# Designing a nanobody against a Methanomicrobiaceae glutaredoxin

Target glutaredoxin: MEFTHIEGDGHIAVTLFSLSTCGHCKRTKAFLEENGVAYDYIDVDLLDGDTLTEVYDLVKTYNPRGSFPTLVIGERKTVIVGDRLDEIASALELAV

Starting nanobody (numbered sequentially, like the target): EVQLVESGGGLVQAGGSLRLSCVASGIGADMYAMAWYRQPPGNERDWVATILEAATRYADSVKGRFTVSRDNAKNTLYLQMNSLEPEDTATYYCWDLFRRIWGQGTLVTVSS

The two are predicted to dock like this:
């Protein structure tokens, strides 16, 4: 499976499972980029059917509801579901 | 447990239209992450379309002719098939990506 990398300050690994048409996902991407955070993302809805099923199974291992966005942060795999920007800022130790 | 039942298949002439339905039943049934597949006679099951939340995606062979949609109140997934071609002849299946379950299938035959 192939992630898209966005350049930024990358002390903490950030992985985003998103849908290309999802407003909450777009707000999460915009927030990360506005704060200069390096992250990797995959737009799950753009995958071929069988590949989509495999990646969706992976999403469910982090987020049993299988909803988007699902953000995975750091070695301990802190999971934030939804565009909860305050929680994201806190987990990444961003100045507010 | 959730069960999926397809309907709406039948015989149609080339250029015609059909609407397939897939009804989900059982405790916890929903249509959040669903797909349509089809199995032409003597061939493997091929992906047709996916609906994931509000996002839709289509195989190139059906783009512009087929539309996937759903009615969450009825737990029903639809496939509107227009401009049908003989190559669209297949048994059509709905697939629940979340629960990984198949429906029983509905046969579509497109005659020239």

All structures and binding effects described here are computed predictions, not laboratory measurements.

## Step 1: p.Arg57Asn

Nanobody Arg57, in CDR2, forms a salt bridge with target Asp48, lies against Leu46 and Leu47, and hydrogen-bonds to the Leu46 backbone. What does a short, neutral amide do here?

Prediction: The swap is predicted to improve binding and becomes the running best. Asn57 gives up the salt bridge but hydrogen-bonds to the backbone of target Asp45, Leu46 and Leu47. A compact polar group probably fits this stretch better than a long, flexible one.

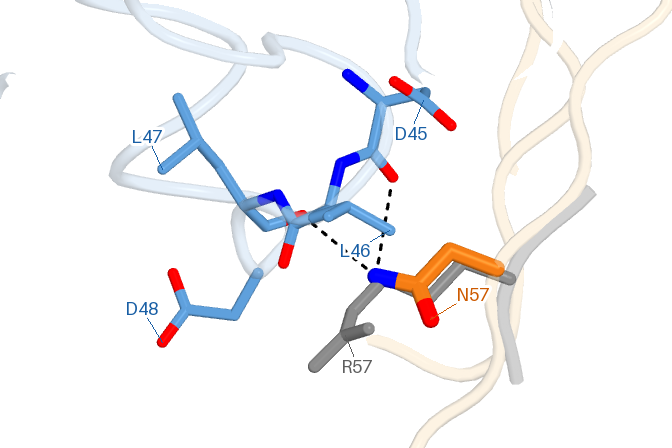
The p.Arg57Asn swap beside target Asp45, Leu46, Leu47 and Asp48, with the old side chain gray, the new one orange and target residues blue. In every panel, a dashed line is a polar contact in that particular model; the description keeps to bonds found in a majority of the models.

## Step 2: p.Phe98Lys

In CDR3, nanobody Phe98 rests against target Tyr56, Lys60 and Arg65, while its backbone hydrogen-bonds to Lys60. How does lysine compare?

Prediction: This is predicted to impair binding severely, and Phe98 stays. The nanobody cannot be placed reliably, likely because a positive charge replaces a nonpolar ring beside two positive target residues.

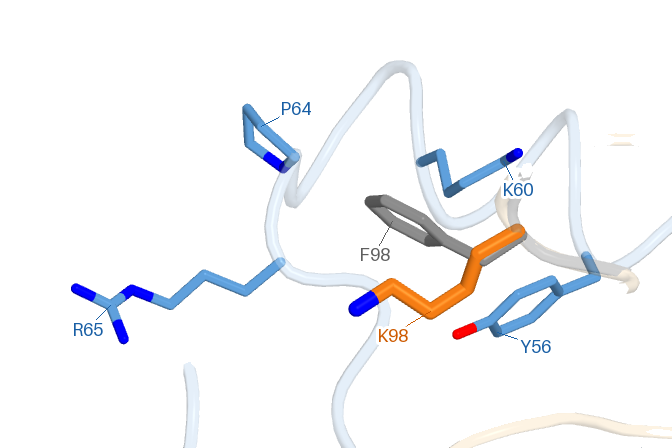
The p.Phe98Lys swap, overlaid on the earlier pose, near target Tyr56, Lys60 and Arg65.

## Step 3: p.Ala55Val/p.Leu97Ala

Nanobody Ala55 (CDR2) touches target Asp45, and Leu97 (CDR3) sits against target Leu52 and Tyr56. What if the first grows and the second shrinks?

Prediction: The pair is predicted to impair binding greatly and is dropped. Val55 still meets Asp45, but Ala97 only grazes the target helix, and added contacts from nanobody Leu52 and Trp95 do not compensate. Lost hydrophobic packing at 97 is plausible as the cause, though neither swap is tested alone.

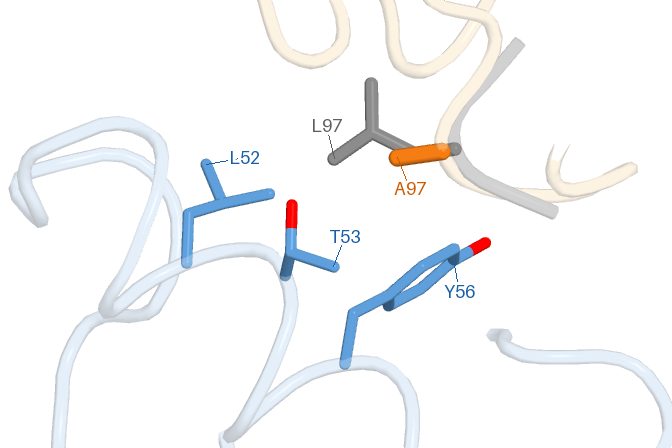
The p.Leu97Ala swap near target Leu52, Thr53 and Tyr56.

## Step 4: p.Arg100Lys

Nanobody Arg100, in CDR3, makes a salt bridge with target Asp57. Does the kind of positive side chain matter?

Prediction: Lysine is predicted to improve binding, so it joins Asn57 in the running best. The salt bridge persists, while framework Tyr37 loses its hydrogen bond to target Asp50. These contacts do not explain the gain.

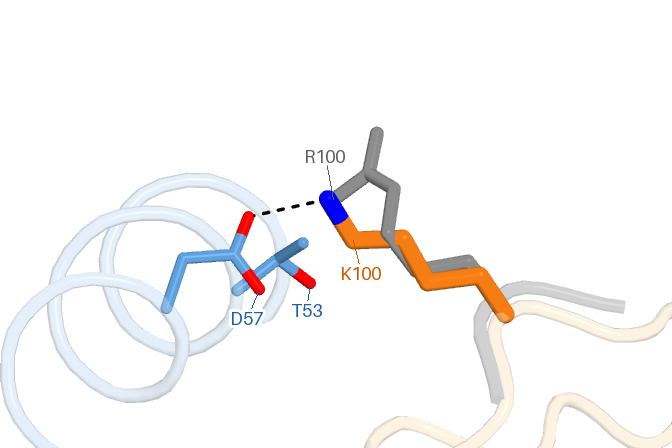
The p.Arg100Lys swap near target Thr53 and Asp57.

## Step 5: p.Phe98Val

The ring of nanobody Phe98 spans target Tyr56, Lys60 and Arg65. What happens with a smaller nonpolar residue?

Prediction: Valine is predicted to impair binding and is not kept. It retains the Tyr56 contact and the backbone hydrogen bond, but no longer packs against Lys60 or Arg65. It seems too short to cover this surface.

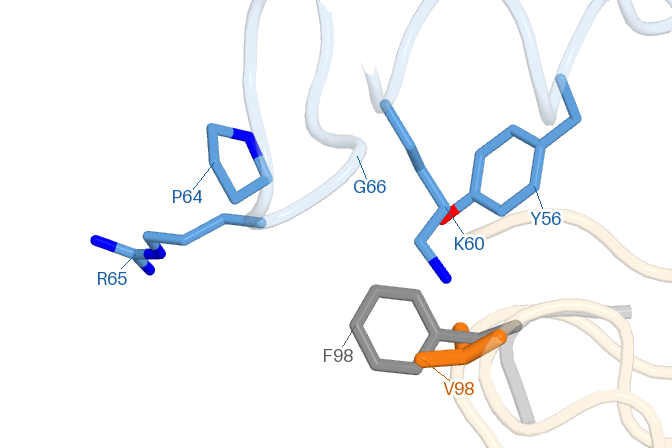
The p.Phe98Val swap near target Tyr56, Lys60 and Arg65.

## Step 6: p.Leu97Lys

Nanobody Leu97 nestles against target Leu52 and Tyr56. How does a long chain with a charged tip fare there?

Prediction: The change is predicted to impair binding sharply, so Leu97 remains. No dependable complex emerges, presumably because burying a charge against this hydrophobic patch is costly.

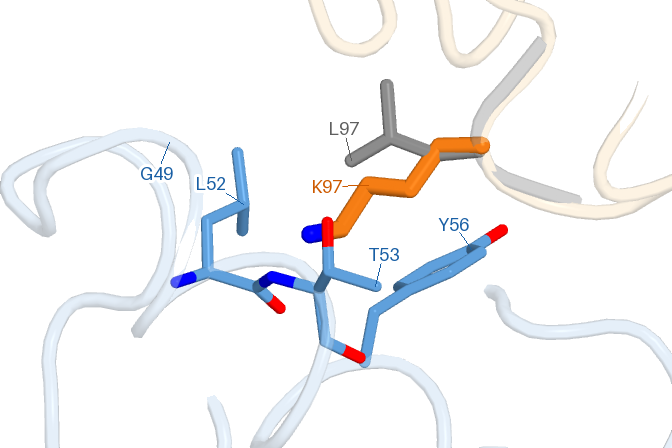
The p.Leu97Lys swap, overlaid on the earlier pose, near target Leu52, Thr53 and Tyr56.

## Step 7: p.Asn57Tyr

In the running best, nanobody Asn57 hydrogen-bonds to the backbone of target Asp45 and Leu47. What does tyrosine make of this site?

Prediction: Tyrosine is predicted to impair binding heavily and is discarded. The pose becomes uncertain. A rigid ring probably can neither reproduce the amide's hydrogen bonds nor bend aside as arginine can.

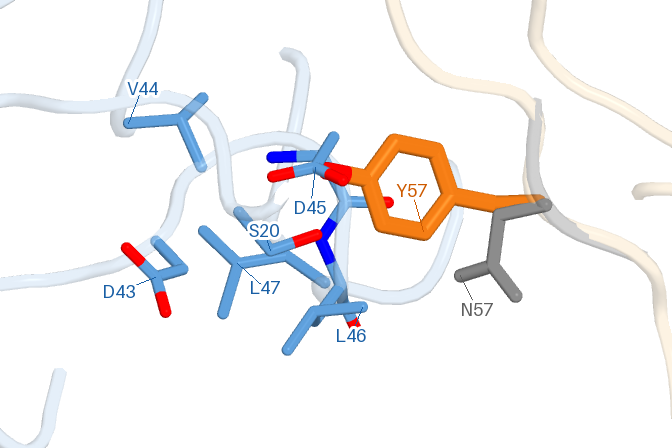
The p.Asn57Tyr swap, overlaid on the earlier pose, near target Asp45, Leu46 and Leu47.

## Step 8: p.Phe98Tyr

Nanobody Phe98 contacts target Tyr56, Lys60 and Arg65. What is the effect of adding a hydroxyl to its ring?

Prediction: Binding is predicted to stay about the same, and Phe98 is retained. Tyr98 keeps the Tyr56 and Lys60 contacts and trades packing against Arg65 for a hydrogen bond to the target Pro64 backbone. Gain and loss may cancel.

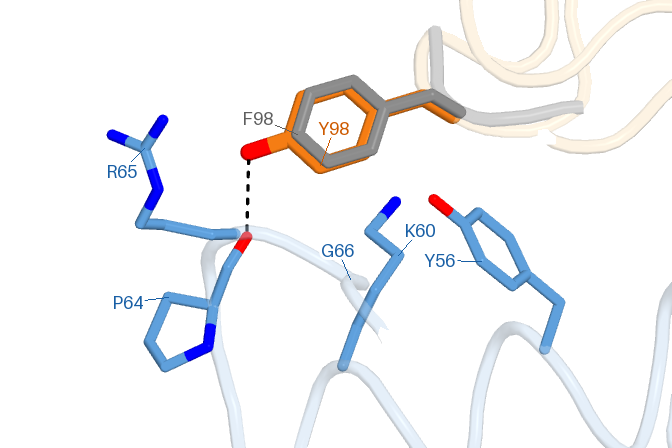
The p.Phe98Tyr swap near target Tyr56, Lys60, Pro64 and Arg65.

## Step 9: p.Arg99His

Nanobody Arg99 lies in CDR3 but has no lasting contact with the target. Does histidine make a difference?

Prediction: The swap is predicted to leave binding essentially unchanged and is not adopted. His99 also makes no consistent contact, which likely explains the tolerance. Nanobody Tyr37 regains its hydrogen bond to target Asp50, without evident benefit.

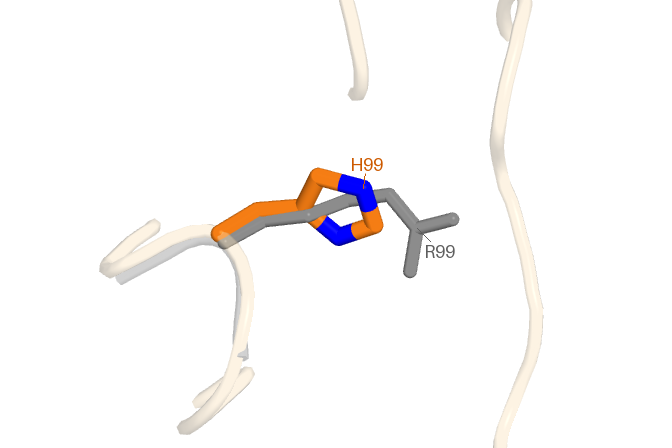
The p.Arg99His swap, with no target residue close enough to be drawn.

## Step 10: p.Leu97Arg/p.Phe98Ser

Nanobody Leu97 and Phe98 share target Tyr56, with the former also touching Leu52 and the latter Lys60 and Arg65. What if both turn polar?

Prediction: Together they are predicted to impair binding drastically, and neither is kept. No trustworthy pose is found. Stripping the nonpolar cover from Tyr56 is the likely reason, although each swap's share is unknown.

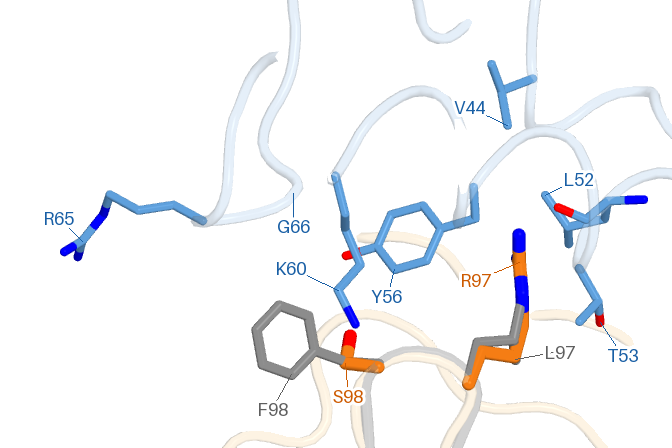
The p.Leu97Arg/p.Phe98Ser swaps, overlaid on the earlier pose, near target Leu52, Tyr56, Lys60 and Arg65.

## Step 11: p.Glu53Asp

Nanobody Glu53, in CDR2, leans on target Leu19. How does a shorter acid compare?

Prediction: Aspartate is predicted to have little effect on binding, so Glu53 stays. Asp53 only brushes Leu19, suggesting that this packing contributes little.

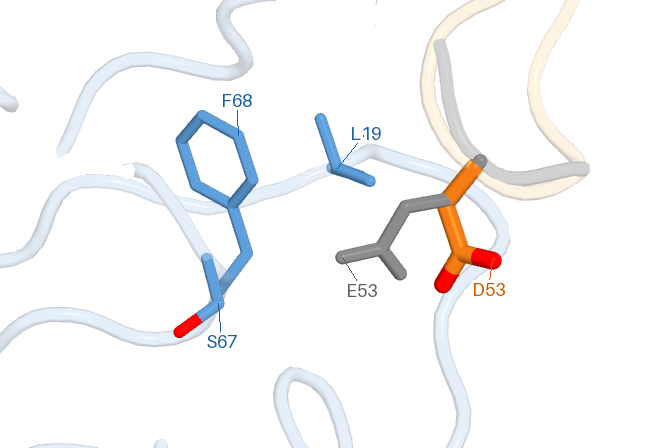
The p.Glu53Asp swap near target Leu19, Ser67 and Phe68.

## Step 12: p.Ala33Ser/p.Phe98Leu

Nanobody Ala33, in CDR1, touches target Tyr56, and Phe98 meets Tyr56, Lys60 and Arg65. What follows when one gains a hydroxyl and the other becomes aliphatic?

Prediction: The combination is predicted to improve binding, and both swaps enter the running best. Ser33 adds a hydrogen bond to Tyr56 while still packing against it. Leu98 loses Arg65 but preserves the Tyr56 and Lys60 contacts, including the backbone hydrogen bond.

In CDR2, nanobody Leu52 exchanges contact with target Phe68 for Asp45, and Glu53 gains a hydrogen bond to the Phe68 backbone. The new hydrogen bonds may help, but neither swap can be credited alone.

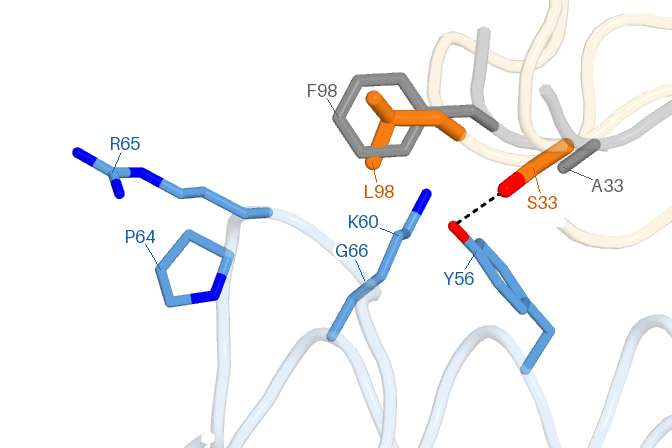
The p.Ala33Ser/p.Phe98Leu swaps near target Tyr56, Lys60 and Arg65.

## Step 13: p.Leu98Ala/p.Lys100Leu

Nanobody Leu98 lies against target Tyr56 and Lys60, and Lys100 pairs with target Asp57. What comes of trimming one and making the other nonpolar?

Prediction: This pair is predicted to impair binding markedly and is set aside. The nanobody has no well-defined placement. Reduced packing, the missing salt bridge or both could be responsible.

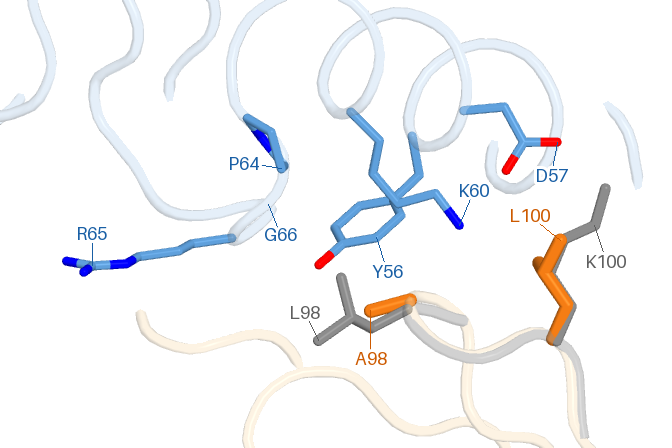
The p.Leu98Ala/p.Lys100Leu swaps, overlaid on the earlier pose, near target Tyr56, Asp57 and Lys60.

## Step 14: p.Glu53Gln

Nanobody Glu53 now touches target Leu19 and hydrogen-bonds to the Phe68 backbone. Does its charge matter?

Prediction: Binding is predicted to hold roughly steady, and the running best keeps Glu53. Gln53 preserves both interactions and also rests against Phe68, so the charge appears dispensable.

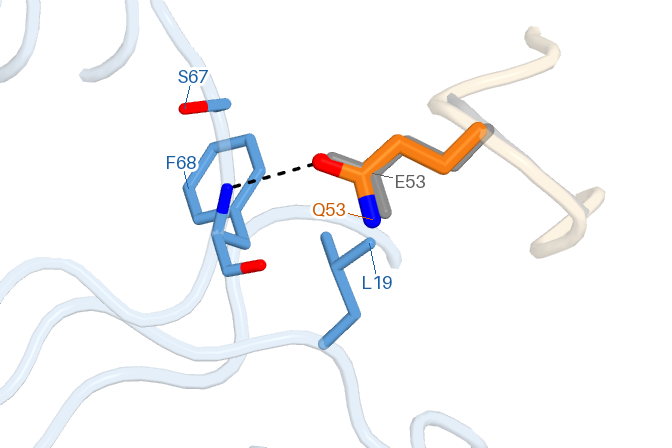
The p.Glu53Gln swap near target Leu19, Ser67 and Phe68.

## Step 15: p.Leu97Ser

Nanobody Leu97 packs against target Leu52 and Tyr56, and its backbone now hydrogen-bonds to Lys60. How does a small, uncharged polar residue do?

Prediction: Serine is predicted to impair binding severely, leaving Leu97 in place. The complex cannot be modelled with confidence. Since lysine also fares poorly, this site probably needs nonpolar bulk, and avoiding charge is not enough.

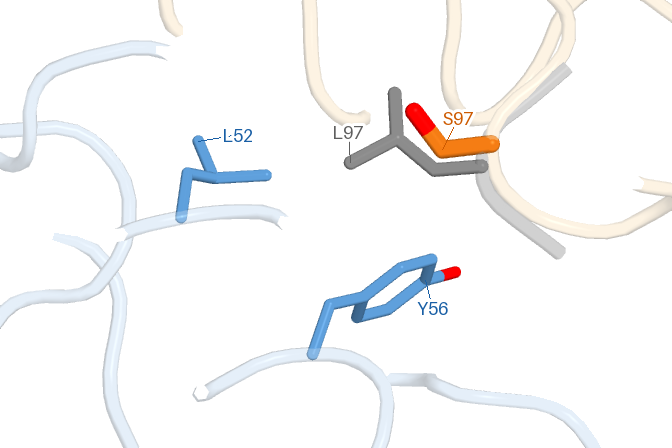
The p.Leu97Ser swap, overlaid on the earlier pose, near target Leu52 and Tyr56.

## Step 16: p.Ser33Tyr/p.Leu52Trp

Nanobody Ser33 touches and hydrogen-bonds to target Tyr56, while nanobody Leu52 sits among target Leu19, Val44, Asp45 and Tyr56. What do large aromatics do at both sites?

Prediction: They are predicted to impair binding greatly and are not carried forward. No convincing pose results. Crowding around Tyr56 is plausible, though either ring could be the cause.

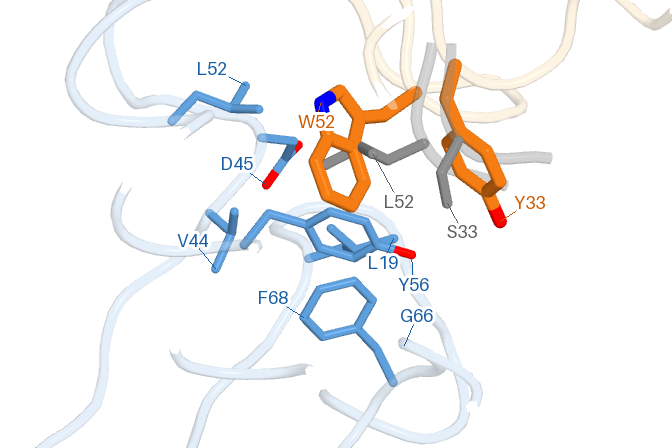
The p.Ser33Tyr/p.Leu52Trp swaps, overlaid on the earlier pose, near target Leu19, Val44, Asp45 and Tyr56.

## What does this target want from a binder?

The best design overall comes from step 12 and carries p.Ala33Ser/p.Arg57Asn/p.Phe98Leu/p.Arg100Lys. It is predicted to bind far better than the start, with a confidently modelled interface.

Final nanobody: EVQLVESGGGLVQAGGSLRLSCVASGIGADMYSMAWYRQPPGNERDWVATILEAATNYADSVKGRFTVSRDNAKNTLYLQMNSLEPEDTATYYCWDLLRKIWGQGTLVTVSS

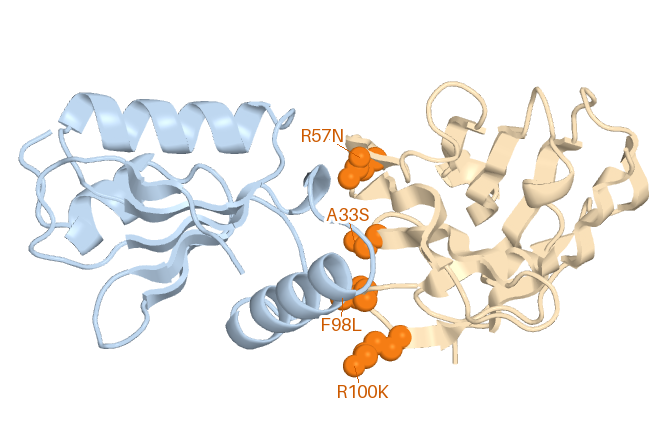
The whole final complex, with the target pale blue, the nanobody pale orange and side chains that differ from the start as orange spheres.

The predictions favor nonpolar cover for the target helix bearing Leu52, Tyr56 and Lys60. On the nanobody, that means leucine at 97 and a sizeable hydrophobic residue at 98, such as leucine, phenylalanine or tyrosine. Nanobody Leu52 and a small residue at 33, serine in the best design, complete the packing around Tyr56.

Around this core, they favor asparagine at nanobody position 57 for the target backbone from Asp45 to Leu47, and lysine at 100 opposite target Asp57. Nanobody positions 53 and 99 tolerate the swaps tried.

The predictions argue against small or charged residues at 97, lysine or valine at 98, tyrosine at 57, and large aromatics at 33 and 52 together.